# Swapping residues in a minibinder against a cyanobacterial DUF1823 protein

The starting design is an 82-residue minibinder that lays a three-stranded sheet against a DUF1823 domain-containing protein from Cyanobacteriota. The loop after its third strand pairs with a target loop through backbone hydrogen bonds, and two binder helices reach that same loop. All structures and outcomes here are computed, and every verdict on binding rests on a predicted score for the interface, with nothing measured.

Target sequence: MGITITDELLWAILKDELSDAEANALVWQALGYVWDEAQSCWKTDLVAPEWRQDYPEPPDFIASRPATVKLTRSIPAPYKQLLKEELGFAGYSINELVPRKTRRATMTNWLLAYRRSQQD

Starting design: SEKIFIIKKITEDEDGDVYLEYKTEDGEEHELFNALFLKEDEKVIKKLVKKYGKKGKEIELTKEELEKIVKEVKEEEKKKKQ

Predicted complex (target, then binder):
Amino acid sequence: MGITITDELLWAILKDELSDAEANALVWQALGYVWDEAQSCWKTDLVAPEWRQDYPEPPDFIASRPATVKLTRSIPAPYKQLLKEELGFAGYSINELVPRKTRRATMTNWLLAYRRSQQD
Amino acid sequence: SEKIFIIKKITEDEDGDVYLEYKTEDGEEHELFNALFLKEDEKVIKKLVKKYGKKGKEIELTKEELEKIVKEVKEEEKKKKQ
């Protein structure tokens, strides 16, 4: 399932212009989670087995440390610095160790890696 | 108000990427630090990793302690440019 992930969308996450719910939904969609309104459940047949085994329902990446850790670990090594290398995000000051901000930035980095992997 | 950061674990992998586990009043984090923070602040966390990360110690930092470390690294970098 292809979604369009633009630089403008990614910056909206970093600038807090996209809500937590909207940011989560982008990552969920990219992972392959599809909401079935008729059955009021999540369909996971497009989700990789290692994700659907741990998360038969998509996690809140901003609220769940284990989910955010899994997201970070899933970024391929060549793509781990794309926030700086491709998007030009200089980074937060160390005085801004605020979990909501950094978890949203992690999701942004993952979405960049996802976008790059689709181009290959 | 004063912020307290509990550095739970600082690691560096073979690719040179720095991962930080820390805790604040808002919860626990495990983050790819060198991707999310200013390049100059990566030097601060690398100094912490070199000093503390191999020992596996939890590090509690007040706002003042963090500011002191940042100043020390910046002063060290100025001396290297001479």

Each step is compared with the current lead, initially the starting design. Swapped residues always belong to the binder, and the residues they touch belong to the target.

## The third strand and its loop

Step 1 combines His30Ala, Leu38Asn and Lys80Ala. His30, on strand 3, grazes Arg65, and the binder's Lys80, on helix 2, makes no lasting contact. Leu38, in the loop, lies along Ala90 through Ser93 and pairs its backbone with Tyr92. The variant is a poorer predicted binder. Ala30 reaches Pro99 and Ala80 stays clear, while Asn38 keeps only Tyr92, so lost nonpolar coverage of the target loop may be the cost.

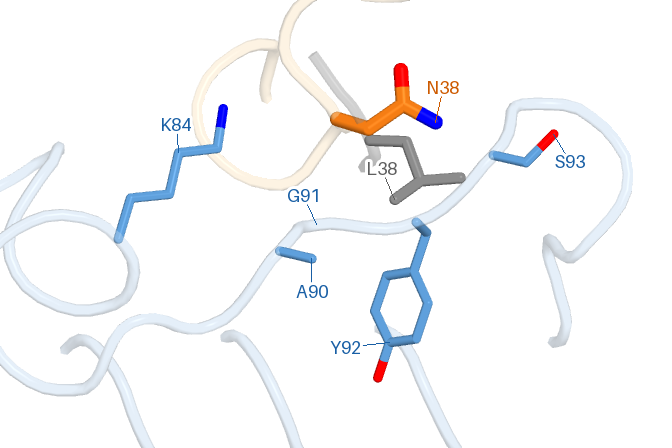
Leu38Asn beside target Ala90 through Ser93, with the old side chain gray, the new one orange and target residues blue. These views use one predicted model apiece and draw its polar contacts as dashes; the text follows the consensus of the predictions, so the two can differ.

Step 2 makes Thr24Asp on strand 2 and Glu28Asp on strand 3. Thr24 brushes Pro99, and Glu28 brushes Arg65 and Arg103. The calculation disfavors the pair. Asp24 leaves the target and Asp28 meets Pro99. Binder Phe5 and Tyr22 also lose Leu97, so the harm may come indirectly, through loosened hydrophobic packing.

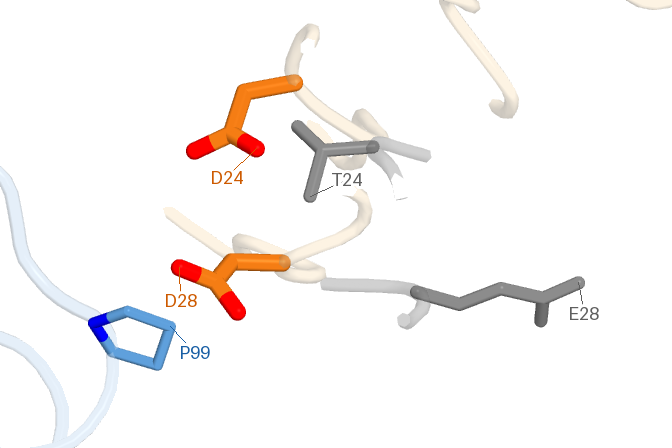
Glu28Asp and Thr24Asp near target Pro99, with the old binder laid onto the new pose.

Step 3 pairs Leu38Asn with Glu29Lys. Strand 3's Glu29 rests on Pro99 and forms a salt bridge with Arg103, while Leu38 covers the target loop. By the model, this design is far less likely to bind. It cannot be placed reliably, so there are no new contacts to interpret. Giving up both the bridge and the leucine may be too much.

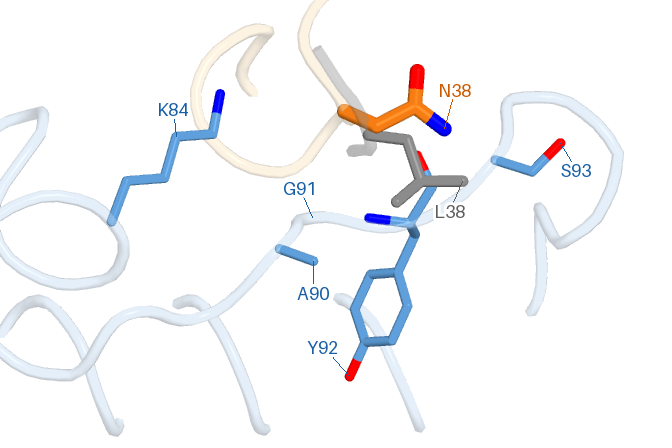
Leu38Asn with target Lys84 and Ala90 through Ser93.

Step 4 tries Asn34His and Phe37Lys in the loop, plus Glu67Arg on helix 2. Asn34 hydrogen-bonds to Gln81 and Lys84, Phe37 sits among Tyr92, Ser93, Ile94, Leu97 and Thr102, and Glu67 skims Asn95. The result is far inferior by the score, again without a trustworthy pose. Putting a charged lysine into a largely hydrophobic site is a plausible cause.

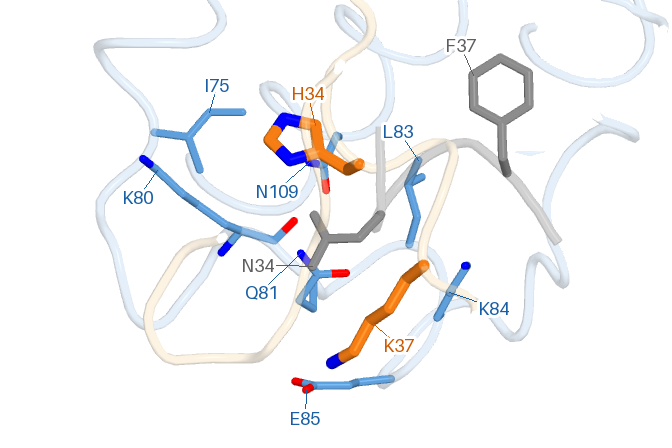
Phe37Lys and Asn34His near target Lys80, Gln81 and Lys84, with the variant laid onto the earlier pose.

Step 5 brings Ile4Asn, Ala35Gly and Phe37Leu. Ile4, near the N-terminus, is off the interface. Loop residue Ala35 lightly touches several residues, including Lys80, Gln81 and Lys84, and Phe37 occupies the site just described. This variant is expected to be a much stronger binder and becomes the current lead, with all three swaps carried forward.

Asn4 stays away from the target. Gly35 gains a backbone hydrogen bond to Lys84, and Leu37 keeps its own while touching Ile94. Elsewhere, binder Leu20 reaches Ile94, and Glu21 and Glu29 engage Arg65. A less bulky, more flexible loop may let the whole sheet settle differently, though no single swap can be credited.

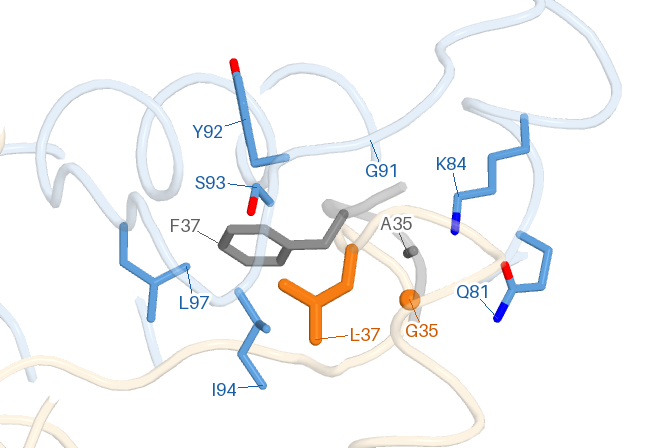
Phe37Leu and Ala35Gly among target Gln81, Lys84, Tyr92 and Ile94.

## Around the target's Ile94 and Asn95

Step 6 joins Leu38Asn to Leu66Asp and Val70His on helix 2. Leu38 still covers Ala90 through Ser93, Leu66 leans on Ile94, and Val70 grazes Ile94 and Asn95. Binding is predicted to be weaker. His70 hydrogen-bonds to Asn95, but Asp66 disengages and Asn38 holds only Gly91 and Tyr92. The new bond probably cannot repay the loss of both leucines.

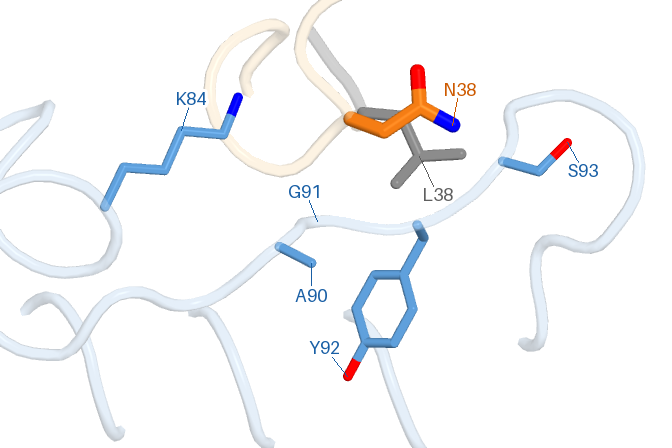
Leu38Asn against the target loop from Ala90 to Ser93.

In step 7 the swaps are Glu21Asp and Lys63Phe. Glu21, on strand 2, lies against Arg65 and forms a salt bridge with it, and Lys63, on helix 2, hydrogen-bonds to the backbone of Asn95. The score rates the variant inferior. The shorter Asp21 keeps the bridge without the packing, and Phe63, which has no side-chain donor, only skims Ile94. Either loss could matter.

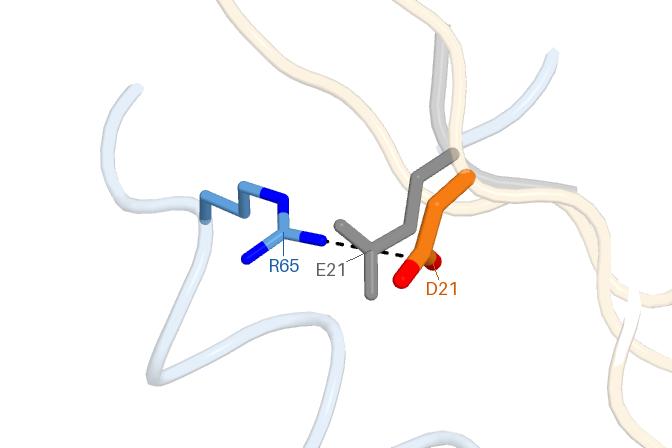
Glu21Asp next to target Arg65.

Step 8 introduces Asp17Asn on strand 2 with Leu36Phe and Leu37Ser in the loop. Asp17 forms a salt bridge with Lys80, Leu36 pairs with the Tyr92 backbone and touches Thr102 and Ala105, and Leu37 contacts Lys84 and Ile94. The calculation strongly disfavors this set. The binder shifts: Phe36 moves to Leu83 and Thr106, Ser37 now pairs with Tyr92, and Asn17 hardly reaches Lys80. Changing the side-chain sizes seems to push the loop out of register.

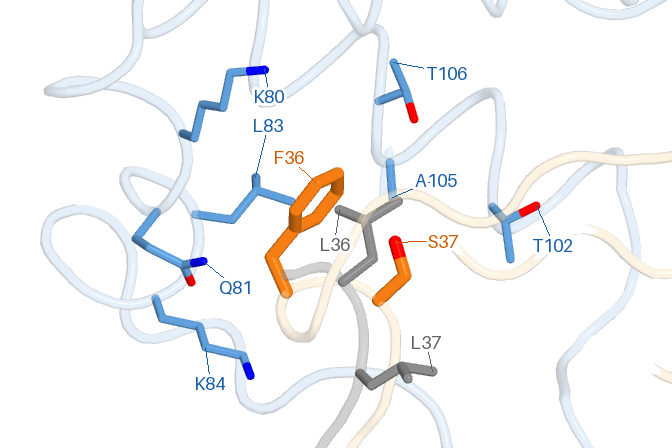
Leu36Phe and Leu37Ser near target Leu83, Lys84, Thr102 and Thr106.

Step 9 tests Leu20Gln, Phe33Pro and Lys63Arg. Strand 2's Leu20 touches Ile94, strand 3's Phe33 rests on Thr72 and Lys80, and Lys63 bonds to Asn95. Out comes a much poorer predicted binder. Arg63 preserves its bond, but Gln20 drops Ile94 and Pro33 retains only Thr72. Lost hydrophobic contact is a likely factor, and proline, which lacks a backbone NH, may also disturb the strand.

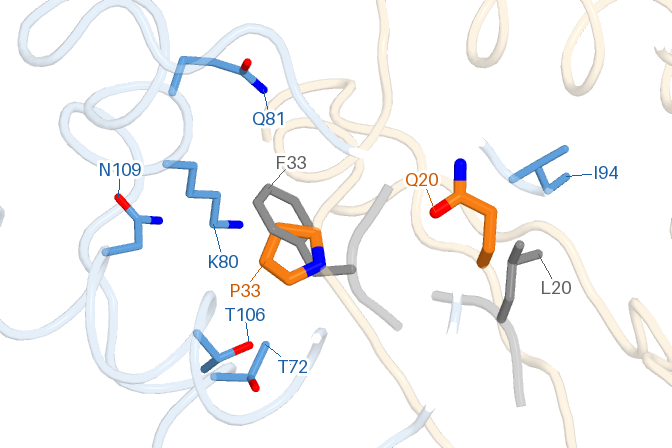
Phe33Pro and Leu20Gln with target Thr72, Lys80 and Ile94.

Step 10 combines Leu32Tyr, Leu38Asn and Val70Gln. Leu32, on strand 3, contacts Leu97 and Thr102, Leu38 spans the target loop, and Val70 sits at the fringe of Ile94 and Asn95. The model finds this version less likely to bind. Tyr32 keeps the same partners, Gln70 bonds to Asn95, and Asn38 adds a bond to the Tyr92 backbone while losing Ala90 and Ser93. Extra hydrogen bonds again appear a poor trade for leucine's coverage.

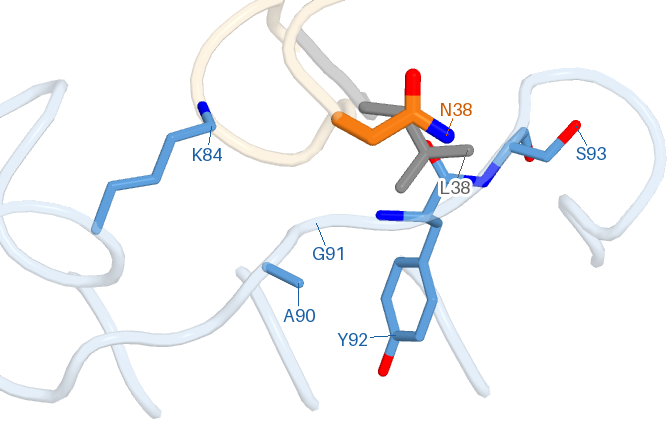
Leu38Asn alongside target Ala90, Gly91, Tyr92 and Ser93.

## The sheet, the loop and their flanking helices

Step 11 makes Glu29Arg and His30Tyr on strand 3 and Leu48Phe on helix 1. Glu29 now forms a salt bridge with Arg65 and a backbone hydrogen bond to Arg103. His30 touches Pro99 and bonds to Arg103, while Leu48 grazes Ile94. A far weaker binder is expected. Arg29 and Tyr30 merely brush Arg65, and Phe48 contacts nothing. This end of the strand seems to lose its hold, though the responsible swap is unclear.

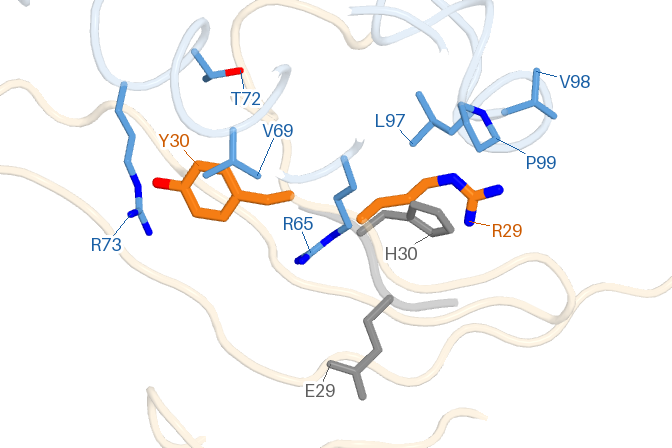
His30Tyr and Glu29Arg near target Arg65 and Pro99, with the old binder laid onto the new pose.

Step 12 consists of Gly35Asp and Lys63Tyr. Gly35 bonds through its backbone to Lys84, and Lys63 bonds to Asn95. By the score, the pair is far inferior. Asp35 keeps the backbone bond and touches Lys80, while Tyr63 rests on Asn95 without a hydrogen bond. These modest changes hardly explain so large a drop, but the loop may have little room for a side chain at 35.

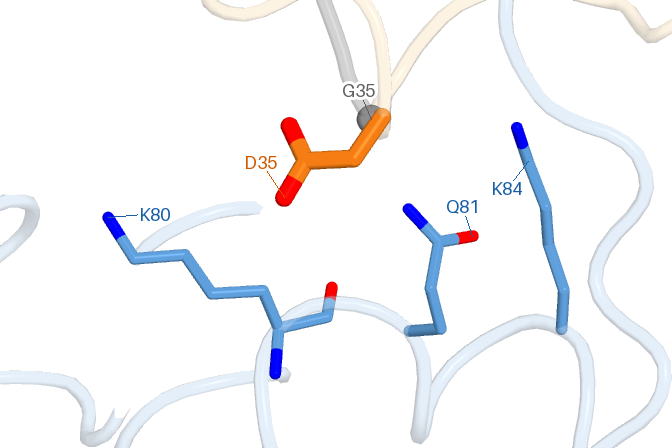
Gly35Asp beside target Lys80, Gln81 and Lys84.

Step 13 applies Leu20Phe, Lys63Gln and Leu66Met. Both leucines touch Ile94, and Lys63 holds the Asn95 backbone. This combination is disfavored by the calculation. Met66 stays on Ile94, but Phe20 moves to Leu97 and Gln63 loses contact. The grip on this end of the target loop is presumably looser.

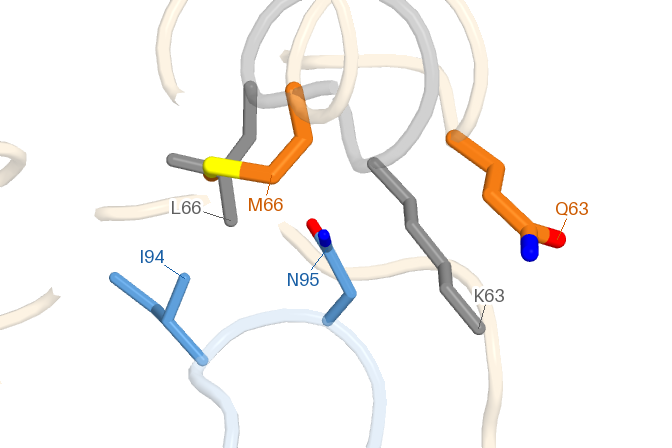
Leu66Met and Lys63Gln near target Ile94 and Asn95.

Step 14 tries Phe5Val, Tyr19Glu and Leu37Val. Phe5, on strand 1, covers Asn95 and Leu97. Tyr19, on strand 2, lies against Arg73 and bonds to Lys80, and Leu37 contacts Lys84 and Ile94. The variant is less likely to bind, by the model. Glu19 forms salt bridges with Arg73 and Lys80, yet Val5 loses the target and Val37 loses Ile94. The valines are probably too short, and exposed salt bridges often repay little.

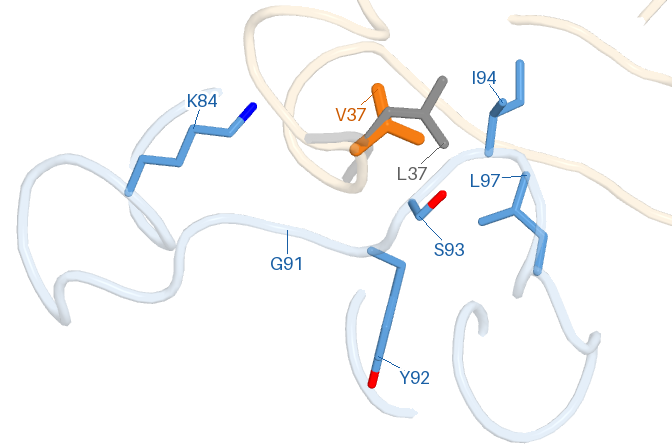
Leu37Val among target Lys84, Tyr92, Ile94 and Leu97.

Step 15 makes two small swaps, Gly35Ala and Asp41Asn. Gly35 bonds to Lys84, while Asp41, on helix 1, touches Ile94 and bonds to its backbone. Predicted binding is much poorer. Both new residues keep those contacts, and only binder Glu21's packing against Arg65 disappears, so the contacts leave the result unexplained. Step 12 also replaced the glycine, which hints that it matters, but losing the charge at 41 could contribute.

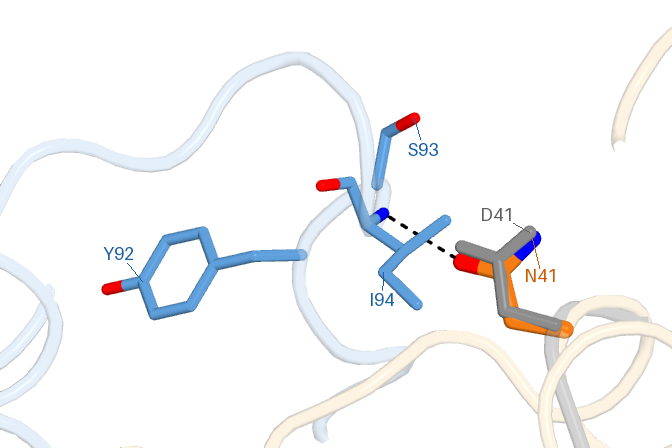
Asp41Asn next to target Tyr92, Ser93 and Ile94.

## Facing the target's helices

Step 16 pairs Asp17Pro with Phe33Tyr. Asp17 forms its salt bridge with Lys80, and Phe33 rests on Thr72 and Lys80. The score ranks this design far inferior. Pro17 only leans on Lys80, while Tyr33 keeps its partners and adds a hydrogen bond to Asn109. Binder Phe5 and Leu20 lose their contacts, suggesting that the proline or the added hydroxyl unsettles the sheet.

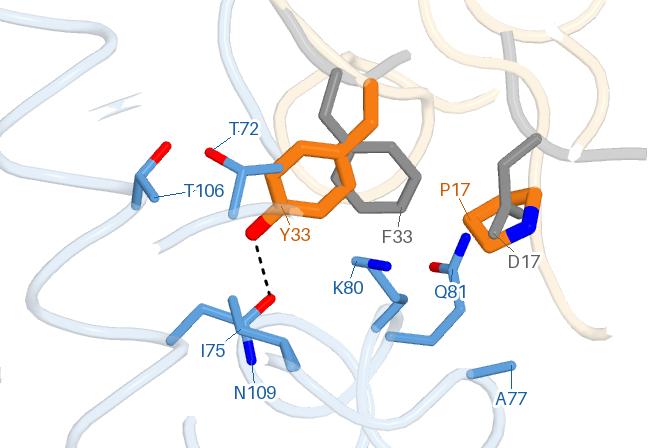
Phe33Tyr and Asp17Pro with target Thr72, Lys80 and Asn109.

Step 17 makes Asp17Ser and Glu31Leu. Asp17 pairs with Lys80, and Glu31, on strand 3, touches Val69 and forms a salt bridge with Arg73. This is a better predicted binder, and both swaps pass into the new current lead. Ser17 hydrogen-bonds to Lys80, and Leu31 lies across Val69, Thr72 and Arg73, while binder Asp13 takes up a bridge to Arg73. Leucine plausibly suits the nonpolar parts of this helix face, although the serine may share the credit.

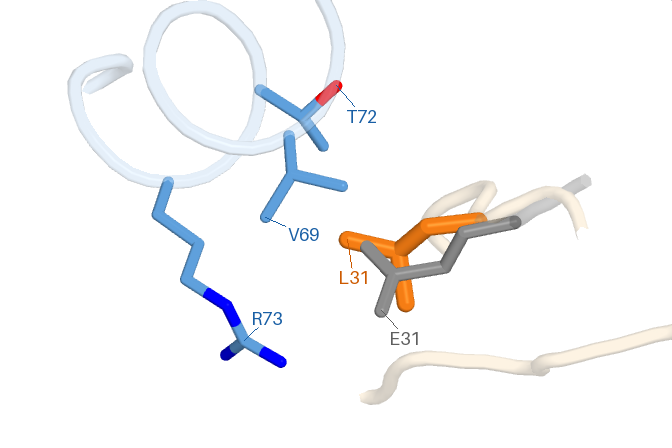
Glu31Leu against target Val69, Thr72 and Arg73.

Step 18 tests Lys3Leu and Glu29Lys. Lys3, near the N-terminus, has no regular partner, and Glu29 now rests on Arg65 and bonds to it through the backbone. The calculation rates the variant about equal, so the current lead stands. Leu3 skims Leu97 and Pro99, and Lys29 keeps the same contacts. Those do not require a negative charge, which may be why lysine is tolerated here, unlike in the combination of step 3.

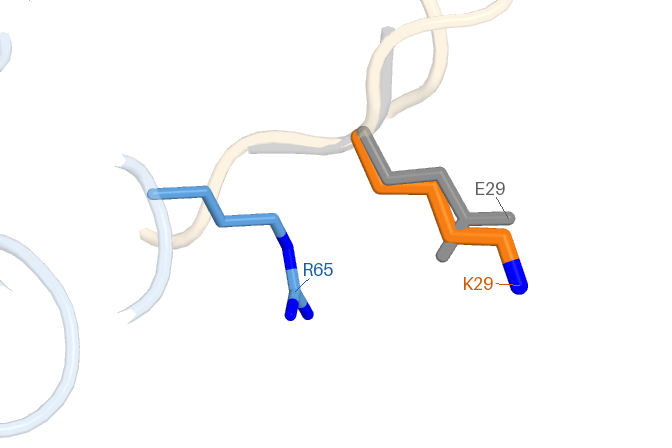
Glu29Lys beside target Arg65.

## The loop and the first helix

Step 19 brings Ser1Phe, Leu37Tyr and Glu42Asp. Ser1 is away from the target, Leu37 contacts Lys84 and Ile94, and Glu42, on helix 1, bonds to Gln81 and forms a salt bridge with Lys84. The variant is expected to bind far more weakly. Phe1 and Asp42 touch nothing, Tyr37 only grazes Gly91 and Tyr92, and binder Gly35 loses Lys84. Tyrosine is probably too bulky for the loop's seat, and aspartate may be too short to reach.

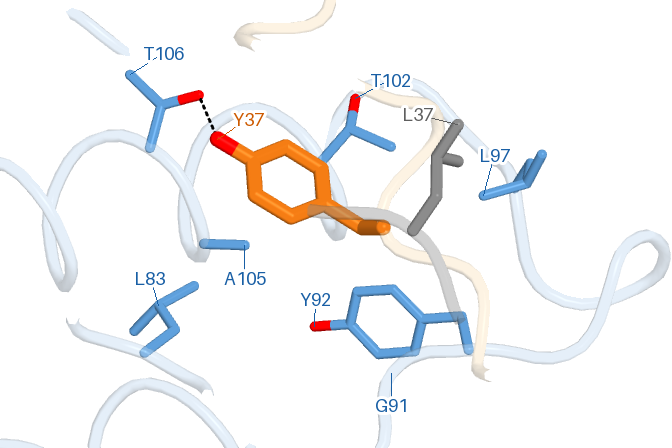
Leu37Tyr near target Gly91, Tyr92 and Leu97.

## What this target wants

The best design overall is the one from step 17, carrying Ile4Asn, Asp17Ser, Glu31Leu, Ala35Gly and Phe37Leu. Its modelled interface is confident, and it is a far better predicted binder than the start.

Final design: SEKNFIIKKITEDEDGSVYLEYKTEDGEEHLLFNGLLLKEDEKVIKKLVKKYGKKGKEIELTKEELEKIVKEVKEEEKKKKQ

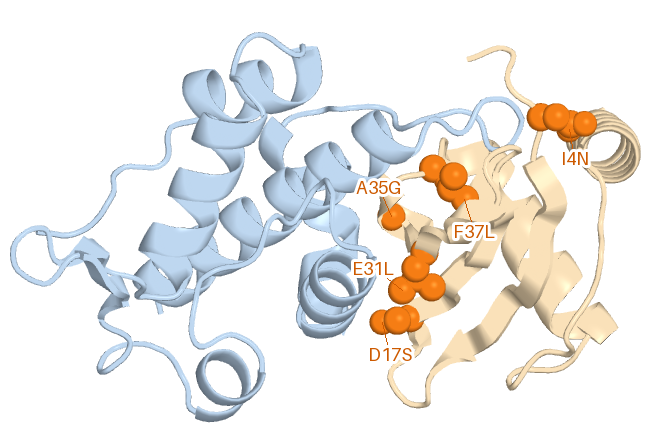
The final complex, with the target pale blue, the binder pale orange and side chains that differ from the start as orange spheres.

Since the swaps came in groups, individual preferences remain inferences. The predictions favor a binder loop with glycine at 35 and leucines at 36, 37 and 38, making backbone hydrogen bonds to the target's Lys84 and Tyr92. They also favor hydrophobic cover: binder Leu20 and Leu66 on Ile94, Phe5 on Leu97, and Leu31 and Phe33 on the helix bearing Thr72.

Around that core, the favored design has polar side chains that reach their target partners: Ser17 and Tyr19 to Lys80, Glu21 to Arg65, His30 to Arg103, Asp41 to the Ile94 backbone, Glu42 to Gln81 and Lys84, and Lys63 to the Asn95 backbone. Position 29 can tolerate either charge in this setting.

The predictions argue against a side chain at 35, asparagine at 38, prolines in the strands, and charged, small or aromatic replacements for Leu37. Above all, they discourage giving up snug hydrophobic contact just to add a hydrogen bond or salt bridge.